Editing a minibinder against a phage tail spike protein

Target, a bacterial phage tail spike protein or one domain of it: RQEIEWIASYLADITTAKPYAPGKFEKKTTSEALKDVLSDTGWEVSEQTEYDGLRTTSWTSYQTRYEVLKQLCTTYKMVLDFYIELSSNTVKGRYVVLK

Starting design, an 88-residue minibinder: NNLPPGAARLAFEPNPDGSSDNVLIIPMNLTLEQLRESRRELRAEAERRAERYPPDSPARKNLEMMIEIIDQFFAALEAEEAALEAAQ

In silico complex, binder last:
Amino acid sequence: RQEIEWIASYLADITTAKPYAPGKFEKKTTSEALKDVLSDTGWEVSEQTEYDGLRTTSWTSYQTRYEVLKQLCTTYKMVLDFYIELSSNTVKGRYVVLK
Amino acid sequence: NNLPPGAARLAFEPNPDGSSDNVLIIPMNLTLEQLRESRRELRAEAERRAERYPPDSPARKNLEMMIEIIDQFFAALEAEEAALEAAQ
């Protein structure tokens, strides 16, 4: 039997542990924006993420990456899902889908 | 879309070696009420499936681990959503 990886810390990577500085996305696809927001978090952009043109959005204060992800849902008029894949006693991957 | 918006769900896919792959899917725009309801439903589903297996079997242990994952991830997600609501 394998050791269980600590799953609760995965959400901390996009909430309190790695804050996101003020900035903007100017004329970015869904996947480009997601890749930036999820950088260094261990979460990956799912290939199921849909294209819906280029869009612009900004934020003026430090945010959690979670909050910026919510803002992306509004910007692209899409729904976001968290995917956690498990195999045996380990996490295979953690993905974000915007579609 | 085969499921209604705001529904968290589990997919179970058994492998030939007796193990199973599990996918936990959680929509971001769930309300606190929807998160709590989804947590209850997913736990109950995992518990029902675990009862089909002997206590020391690999399949049962995997489902018991999934129950713990559901509790930990939903607890953290509920806390984040509550904090965002309070900041309004």
């Amino acid at each position: 039997r394998q050791e269980i990886e600590w799953i609760a810390s995965y959400l901390a990577d996009i909430t309190t542990a790695k804050p996101y500085a003020p900035g903007k996305f100017e004329k970015k696809t869904t996947s480009e924006a997601l890749k930036d927001v999820l950088s260094d978090t261990g979460w990956e952009v799912s290939e199921q993420t849909e294209y819906d043109g280029l869009r612009t959005t900004s934020w003026t204060s430090y945010q959690t990456r979670y909050e910026v992800l919510k803002q992306l849902c509004t910007t692209y008029k899409m729904v976001l899902d968290f995917y956690i894949e498990l195999s045996s006693n380990t996490v295979k991957g953690r993905y974000v889908v915007l579609k | 879309n085969n499921l209604p918006p705001g529904a968290a769900r589990l997919a179970f896919e058994p492998n030939p070696d007796g193990s199973s792959d599990n996918v936990l899917i959680i929509p971001m725009n769930l309300t606190l009420e929807q998160l709590r309801e989804s947590r209850r439903e997913l736990r109950a589903e995992a518990e029902r499936r675990a009862e089909r297996y002997p206590p020391d079997s690999p399949a049962r242990k995997n489902l018991e681990m999934m129950i713990e994952i559901i509790d930990q991830f939903f607890a953290a997600l509920e806390a984040e959503e509550a904090a965002l609501e309070a900041a309004q």

The site combined a strand edge with a helical face. The binder's second strand paired its backbone with the target strand running from Leu80 to Leu86, and the binder's Met28 lay among the target's Tyr66, Leu69, Lys70, Leu80 and Phe82. The binder's second helix stretched from the target's Asn89, past Ile4, Ile7 and Leu11, to Tyr66 and Lys70. All structures and outcomes here were computed, not measured. Each candidate was built on and compared with the baseline, meaning the best design up to that point.

Following L77R + E80D, predicted binding was sharply reduced, and the complex could not be modeled reliably. On the binder's helix, Leu77 had rested against the target's Leu11 and Tyr66, and Glu80 against Thr15 and Tyr66. Arginine may have put charge into a greasy spot, and aspartate may have been too short, but the effects could not be separated.

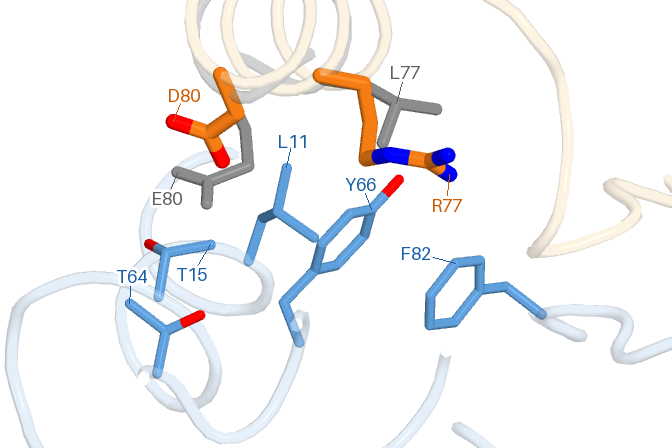
L77R + E80D laid onto the baseline's pose near target Leu11, Thr15 and Tyr66, with old side chains gray, new ones orange and target residues blue. In every panel, a dashed line is a polar contact in that particular model; the text counts only contacts that most of the models share.

When I25S + E81Q was modeled, the complex was strongly destabilized. On the binder's strand, Ser25 kept isoleucine's contact with the target's Tyr83 but lost Asp81. On its helix, Gln81 hydrogen-bonded to the target's Tyr66 and Lys70, but glutamate's salt bridge to Lys70 was gone. Less covered surface and a missing charge pair could both have contributed.

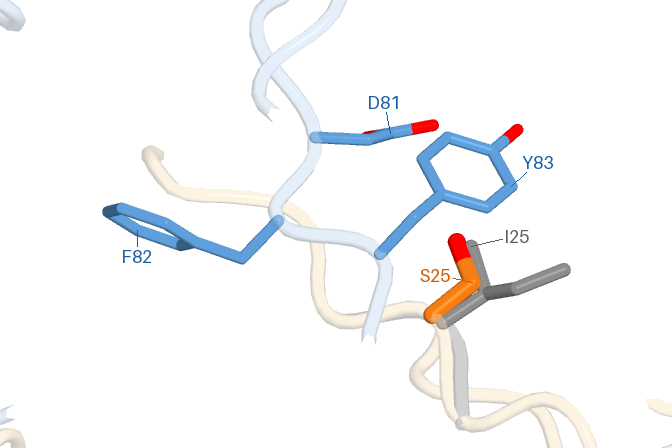
I25S beside target Asp81, Phe82 and Tyr83.

If the binder took on P27I + E68L, its engagement was expected to be impaired. Ile27, at the strand's end, only grazed the target, as proline had, while Leu68 on the helix settled against the target's Ile4. However, the binder's Leu24 and Ile25 lost side-chain contact with the target's Ile84 and Tyr83, so a looser strand may have outweighed that gain.

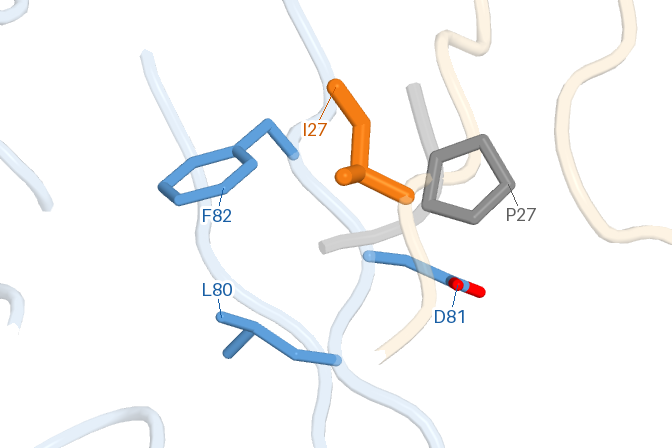
P27I beside target Leu80, Asp81 and Phe82.

For predicted binding, D21G + L84R was detrimental. The binder's Leu84 had covered the target's Tyr66, Glu67 and Lys70. Arginine formed a salt bridge with Glu67 but also brought positive charge close to Lys70, which may have offset it. Position 21 had little contact before or after, though glycine could have made the strand floppier.

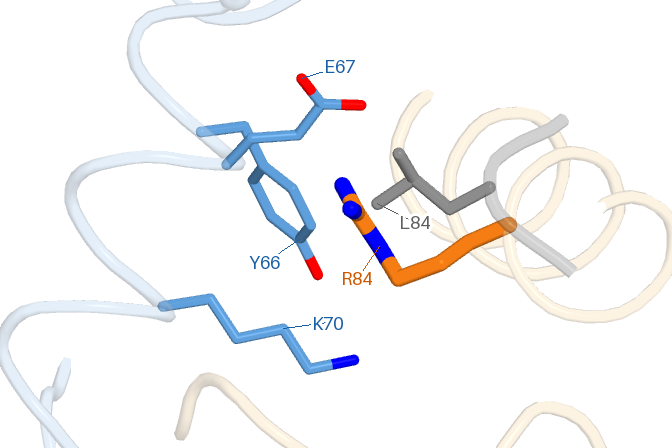
L84R among target Tyr66, Glu67 and Lys70.

Once L24M + A76P was introduced, predicted binding weakened greatly, leaving no trustworthy placement of the binder. Its Leu24 had paired with the target's Ile84, and its Ala76 had sat against Leu11. Proline lacks a backbone NH and tends to kink helices, making it the likelier suspect, though neither edit was tried alone.

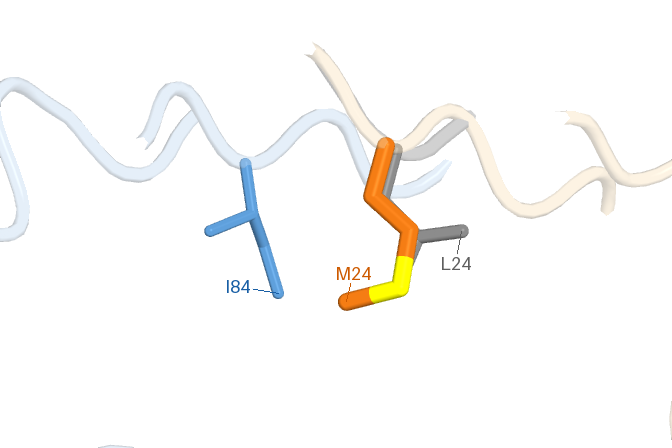
L24M next to target Ile84.

Following I25H + I26V, predicted binding was essentially unaltered. The binder's His25 stayed against the target's Tyr83 but gave up Asp81. Val26 kept the backbone hydrogen bonding to the target's Phe82, as one might expect from swapping between strand-friendly, branched residues. The baseline stayed as it was.

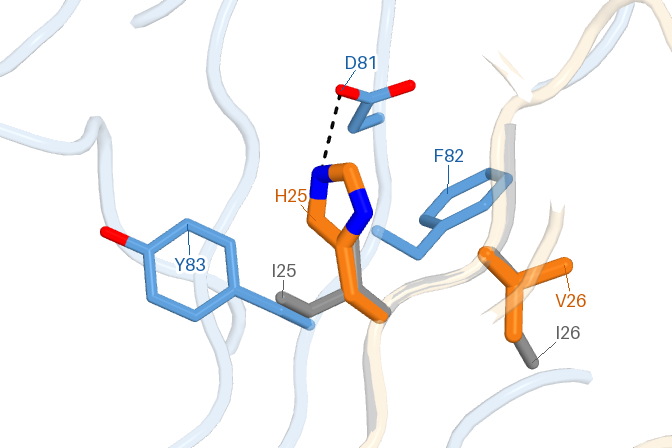
I25H + I26V along target Asp81, Phe82 and Tyr83.

When S20A was modeled, the complex was about as stable as before. Serine, at the start of the binder's strand, had only brushed the target's Leu86, Ser87 and Ser88. Alanine showed a backbone hydrogen bond to Ser88 without any clear benefit, so the edit was not kept.

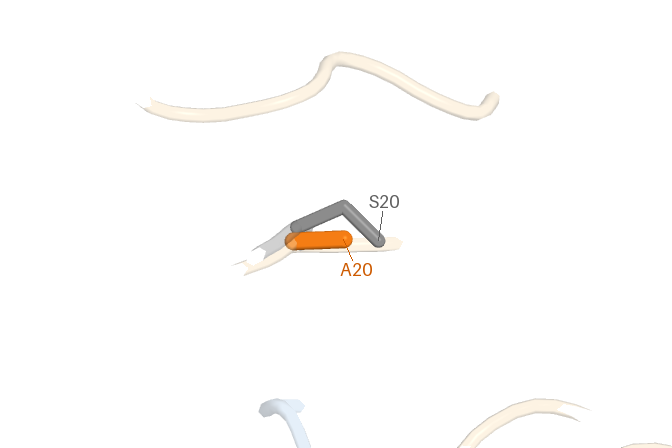
S20A, with no target residue near enough to be drawn.

If the binder took on I25H alone, its engagement was predicted to be impaired. Histidine again touched the target's Tyr83 and lost Asp81. Since I25H + I26V had been neutral, the valine may have compensated, although the contacts did not show how.

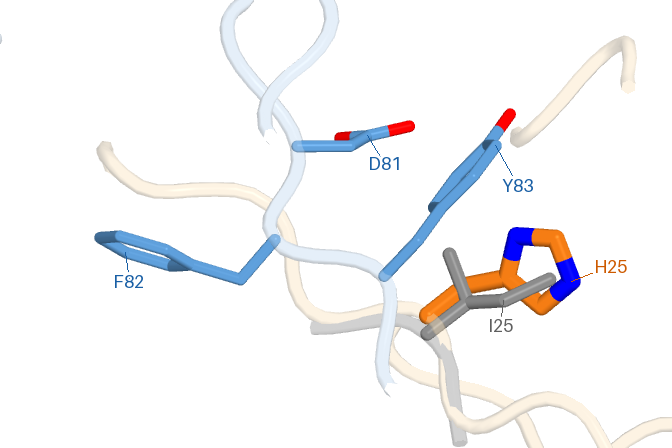
I25H beside target Asp81, Phe82 and Tyr83.

For predicted binding, N62E + E80M was neutral, and it was not adopted. Early in the binder's helix, Asn62 had hardly reached the target's Ser88, whereas glutamate touched Leu86 and made a backbone-mediated hydrogen bond with Asn89. Met80 preserved the contacts with the target's Thr15 and Tyr66, suggesting that a long side chain could serve there without a charge.

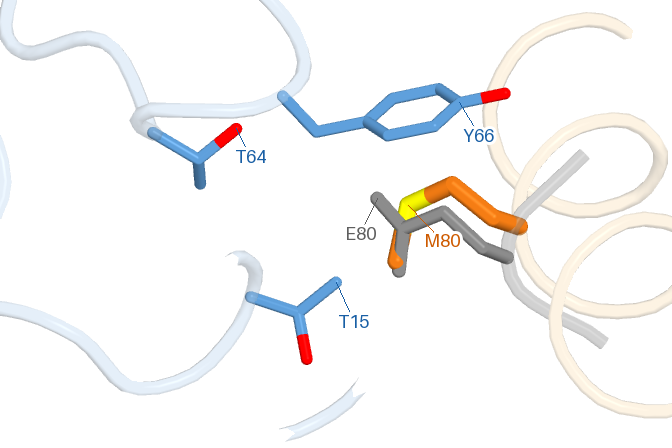
E80M near target Thr15, Thr64 and Tyr66.

Once P27A + E80Q was introduced, predicted binding fell steeply and the binder's position became uncertain. Its Pro27 had made little contact but may have held the end of the strand in shape. Glutamine could have matched Glu80's reach toward the target's Thr15 and Tyr66, so the old contacts offered no clear explanation.

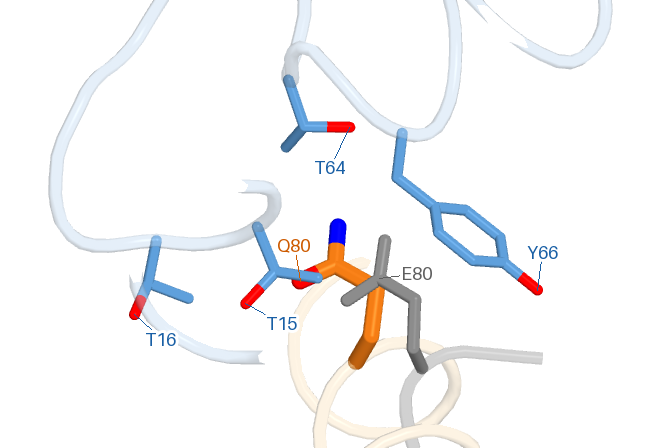
E80Q laid onto the baseline's pose near target Thr15, Thr64 and Tyr66.

Following E68Q + E81F, predicted binding was greatly reduced, with no dependable model of the complex. The binder's Glu68 had only skimmed the target's Ile4, but its Glu81 had hydrogen-bonded to Tyr66 and formed a salt bridge with Lys70. Phenylalanine could do neither, which made it the more plausible cause.

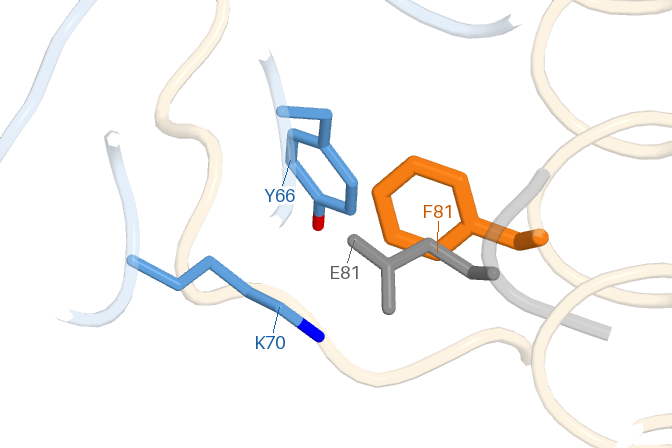
E81F beside target Tyr66 and Lys70.

When N62D was modeled, the complex was stabilized, and this candidate became the baseline. In place of asparagine's glancing contact with the target's Ser88, aspartate hydrogen-bonded to the backbone of Asn89. A short carboxylate is a good acceptor for an exposed backbone NH, so it probably helped secure this end of the helix to the target's loop.

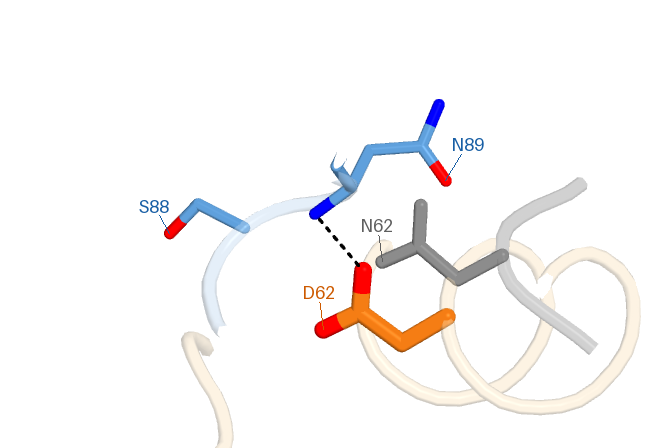
N62D facing target Ser88 and Asn89.

If the binder also took on V23R + F73M, its engagement was predicted to be enhanced, and both edits were carried forward. On the strand, Arg23 kept valine's contact with the target's Tyr83, added a hydrogen bond to it and reached Glu85. On the helix, Met73 stayed against the target's Leu11, Trp43 and Ile84 but let go of Ile7 and Phe82, while neighboring helix contacts shifted. Either arginine's reach or methionine's flexibility could have accounted for the gain.

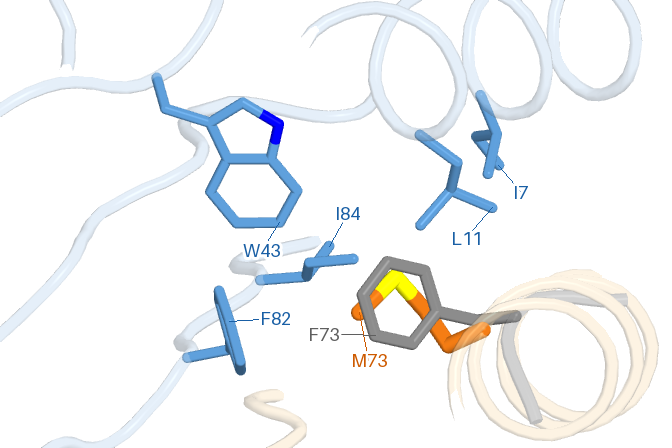
F73M among target Ile7, Leu11, Trp43, Phe82 and Ile84.

For predicted binding, S20A + I25K was beneficial, and the pair joined the baseline. Position 20 remained peripheral. The binder's Lys25 retained contact with both Asp81 and Tyr83 of the target, which serine and histidine had not managed. Elsewhere, the binder's Gln72 gained a hydrogen bond to the backbone of the target's Ala8, and Arg23 lost its bond to Tyr83. Positive charge near Asp81 may have helped, since S20A had been neutral on an earlier baseline, but no salt bridge appeared and lysine was never tested alone.

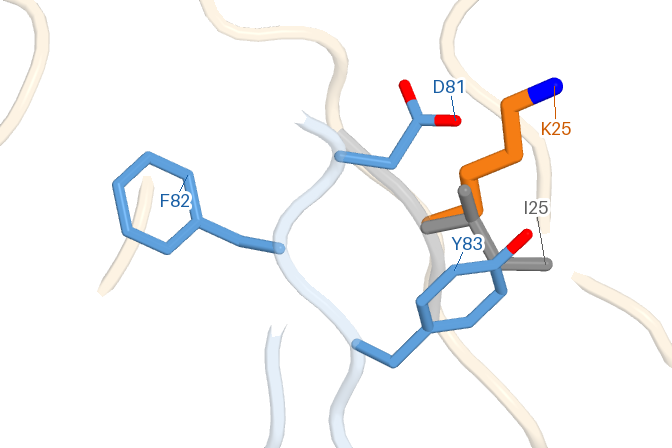
I25K beside target Asp81, Phe82 and Tyr83.

Once D62Q was introduced, predicted binding weakened severely. The binder's Gln62 touched the target's Ser88 and hydrogen-bonded to its backbone, abandoning Asn89. Even added contacts from the binder's Asn22 and Ile69 to the target's Leu86 did not make up for the change. The loop apparently preferred aspartate's charge and short reach.

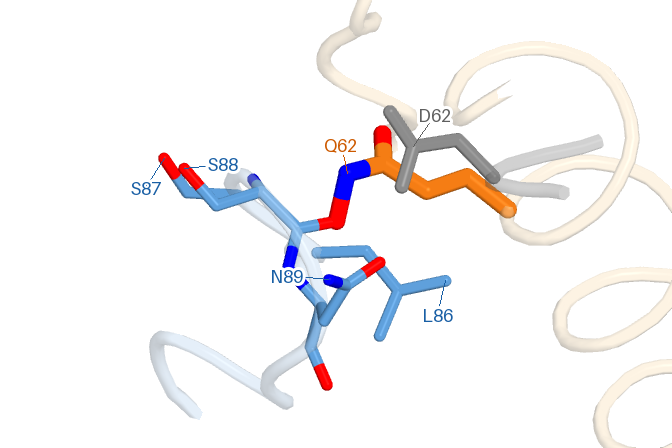
D62Q near target Leu86, Ser87, Ser88 and Asn89.

Following M66E + A76D, predicted binding was much reduced, and no convincing complex emerged. The binder's Met66 had leaned on the target's Leu86, and its Ala76 on Leu11. Both edits put carboxylates against leucines, where shedding water would likely be costly with no partner to compensate.

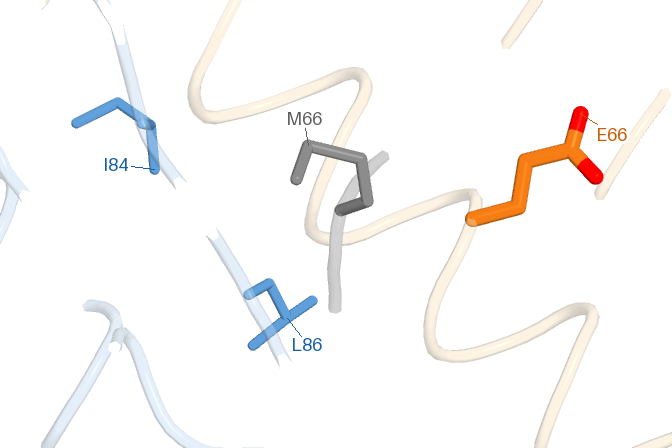
M66E laid onto the baseline's pose near target Ile84 and Leu86.

When L24Q + L77F was modeled, the complex was heavily destabilized and its geometry left in doubt. The binder's Leu24 had paired through its backbone with the target's Ile84, and Leu77 had touched Tyr66. Glutamine may have suited the nonpolar surroundings poorly, or phenylalanine may have crowded the tyrosine.

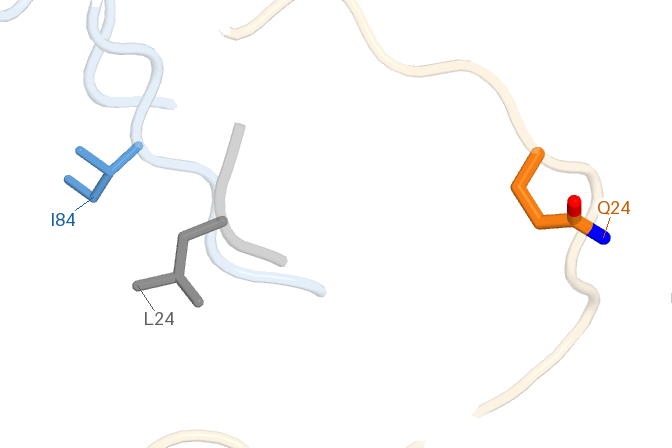
L24Q laid onto the baseline's pose next to target Ile84.

If the binder took on A20T + D62Y, its engagement was expected to be badly impaired, and it could not be placed with confidence. Its Ala20 had been marginal to the interface, whereas Asp62 had held the backbone of the target's Asn89. Trading that small acid for a bulky ring seemed the likelier problem, consistent with D62Q.

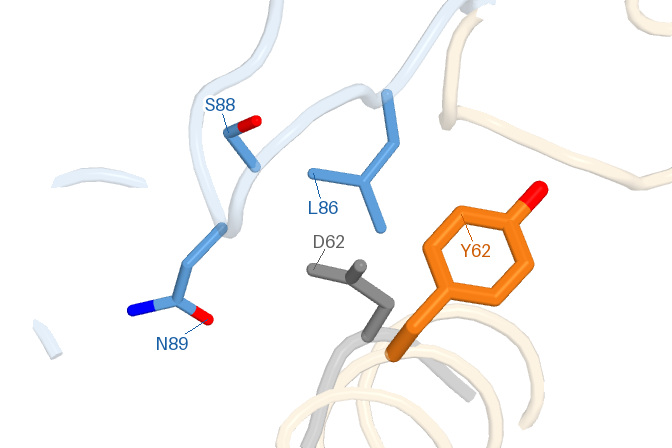
D62Y laid onto the baseline's pose near target Leu86, Ser88 and Asn89.

For predicted binding, E80R was highly detrimental, again yielding no reliable complex. The binder's Glu80 had lain against the target's Thr15 and Tyr66. Because methionine had been tolerated alongside N62E, simply losing the acid seemed an incomplete explanation, and arginine's bulk or positive charge may have been at fault.

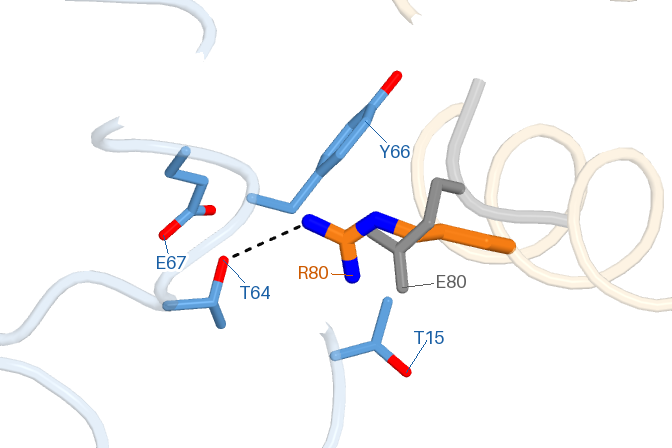
E80R near target Thr15, Thr64, Tyr66 and Glu67.

The best design overall carried S20A + V23R + I25K + N62D + F73M. It was predicted to bind far better than the starting design, with a confidently modeled interface.

Final sequence: NNLPPGAARLAFEPNPDGSADNRLKIPMNLTLEQLRESRRELRAEAERRAERYPPDSPARKDLEMMIEIIDQMFAALEAEEAALEAAQ

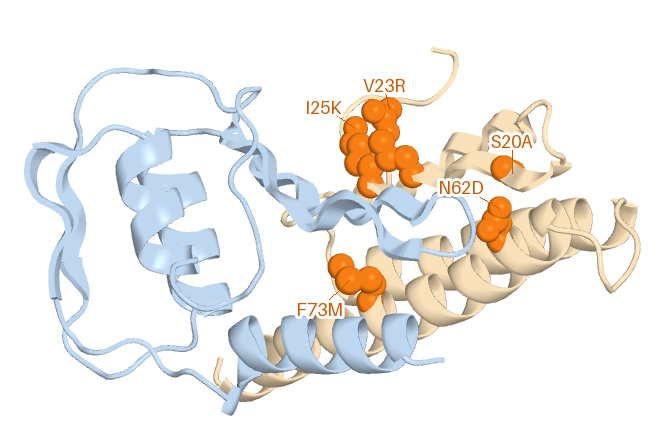
The final complex, with the target pale blue, the binder pale orange and side chains that differ from the start as orange spheres.

For this target, the predictions favored backbone pairing from binder positions 22, 24, 26 and 28 to the target's Leu86, Ile84, Phe82 and Leu80, with the never-edited Met28 nestled beside Tyr66 and Leu69. The long, basic Arg23 and Lys25 suited the target's Asp81, Tyr83 and Glu85, although each arrived with another edit. On the binder's helix, the models favored nonpolar residues at 65, 66, 69, 73, 76 and 77 across the target's hydrophobic face. The clearest preferences, from single edits, were aspartate at 62 for the backbone of the target's Asn89, and glutamate over arginine at 80. The binder's Glu81, paired with the target's Lys70, also looked worth keeping.

The predictions argued against glutamine at 62, arginine at 80 and histidine alone at 25. More tentatively, because the edits came in pairs, they disfavored charges facing the target's leucines, proline within the helix, tyrosine at 62, arginine at 84 and replacing the binder's Leu24 or Pro27.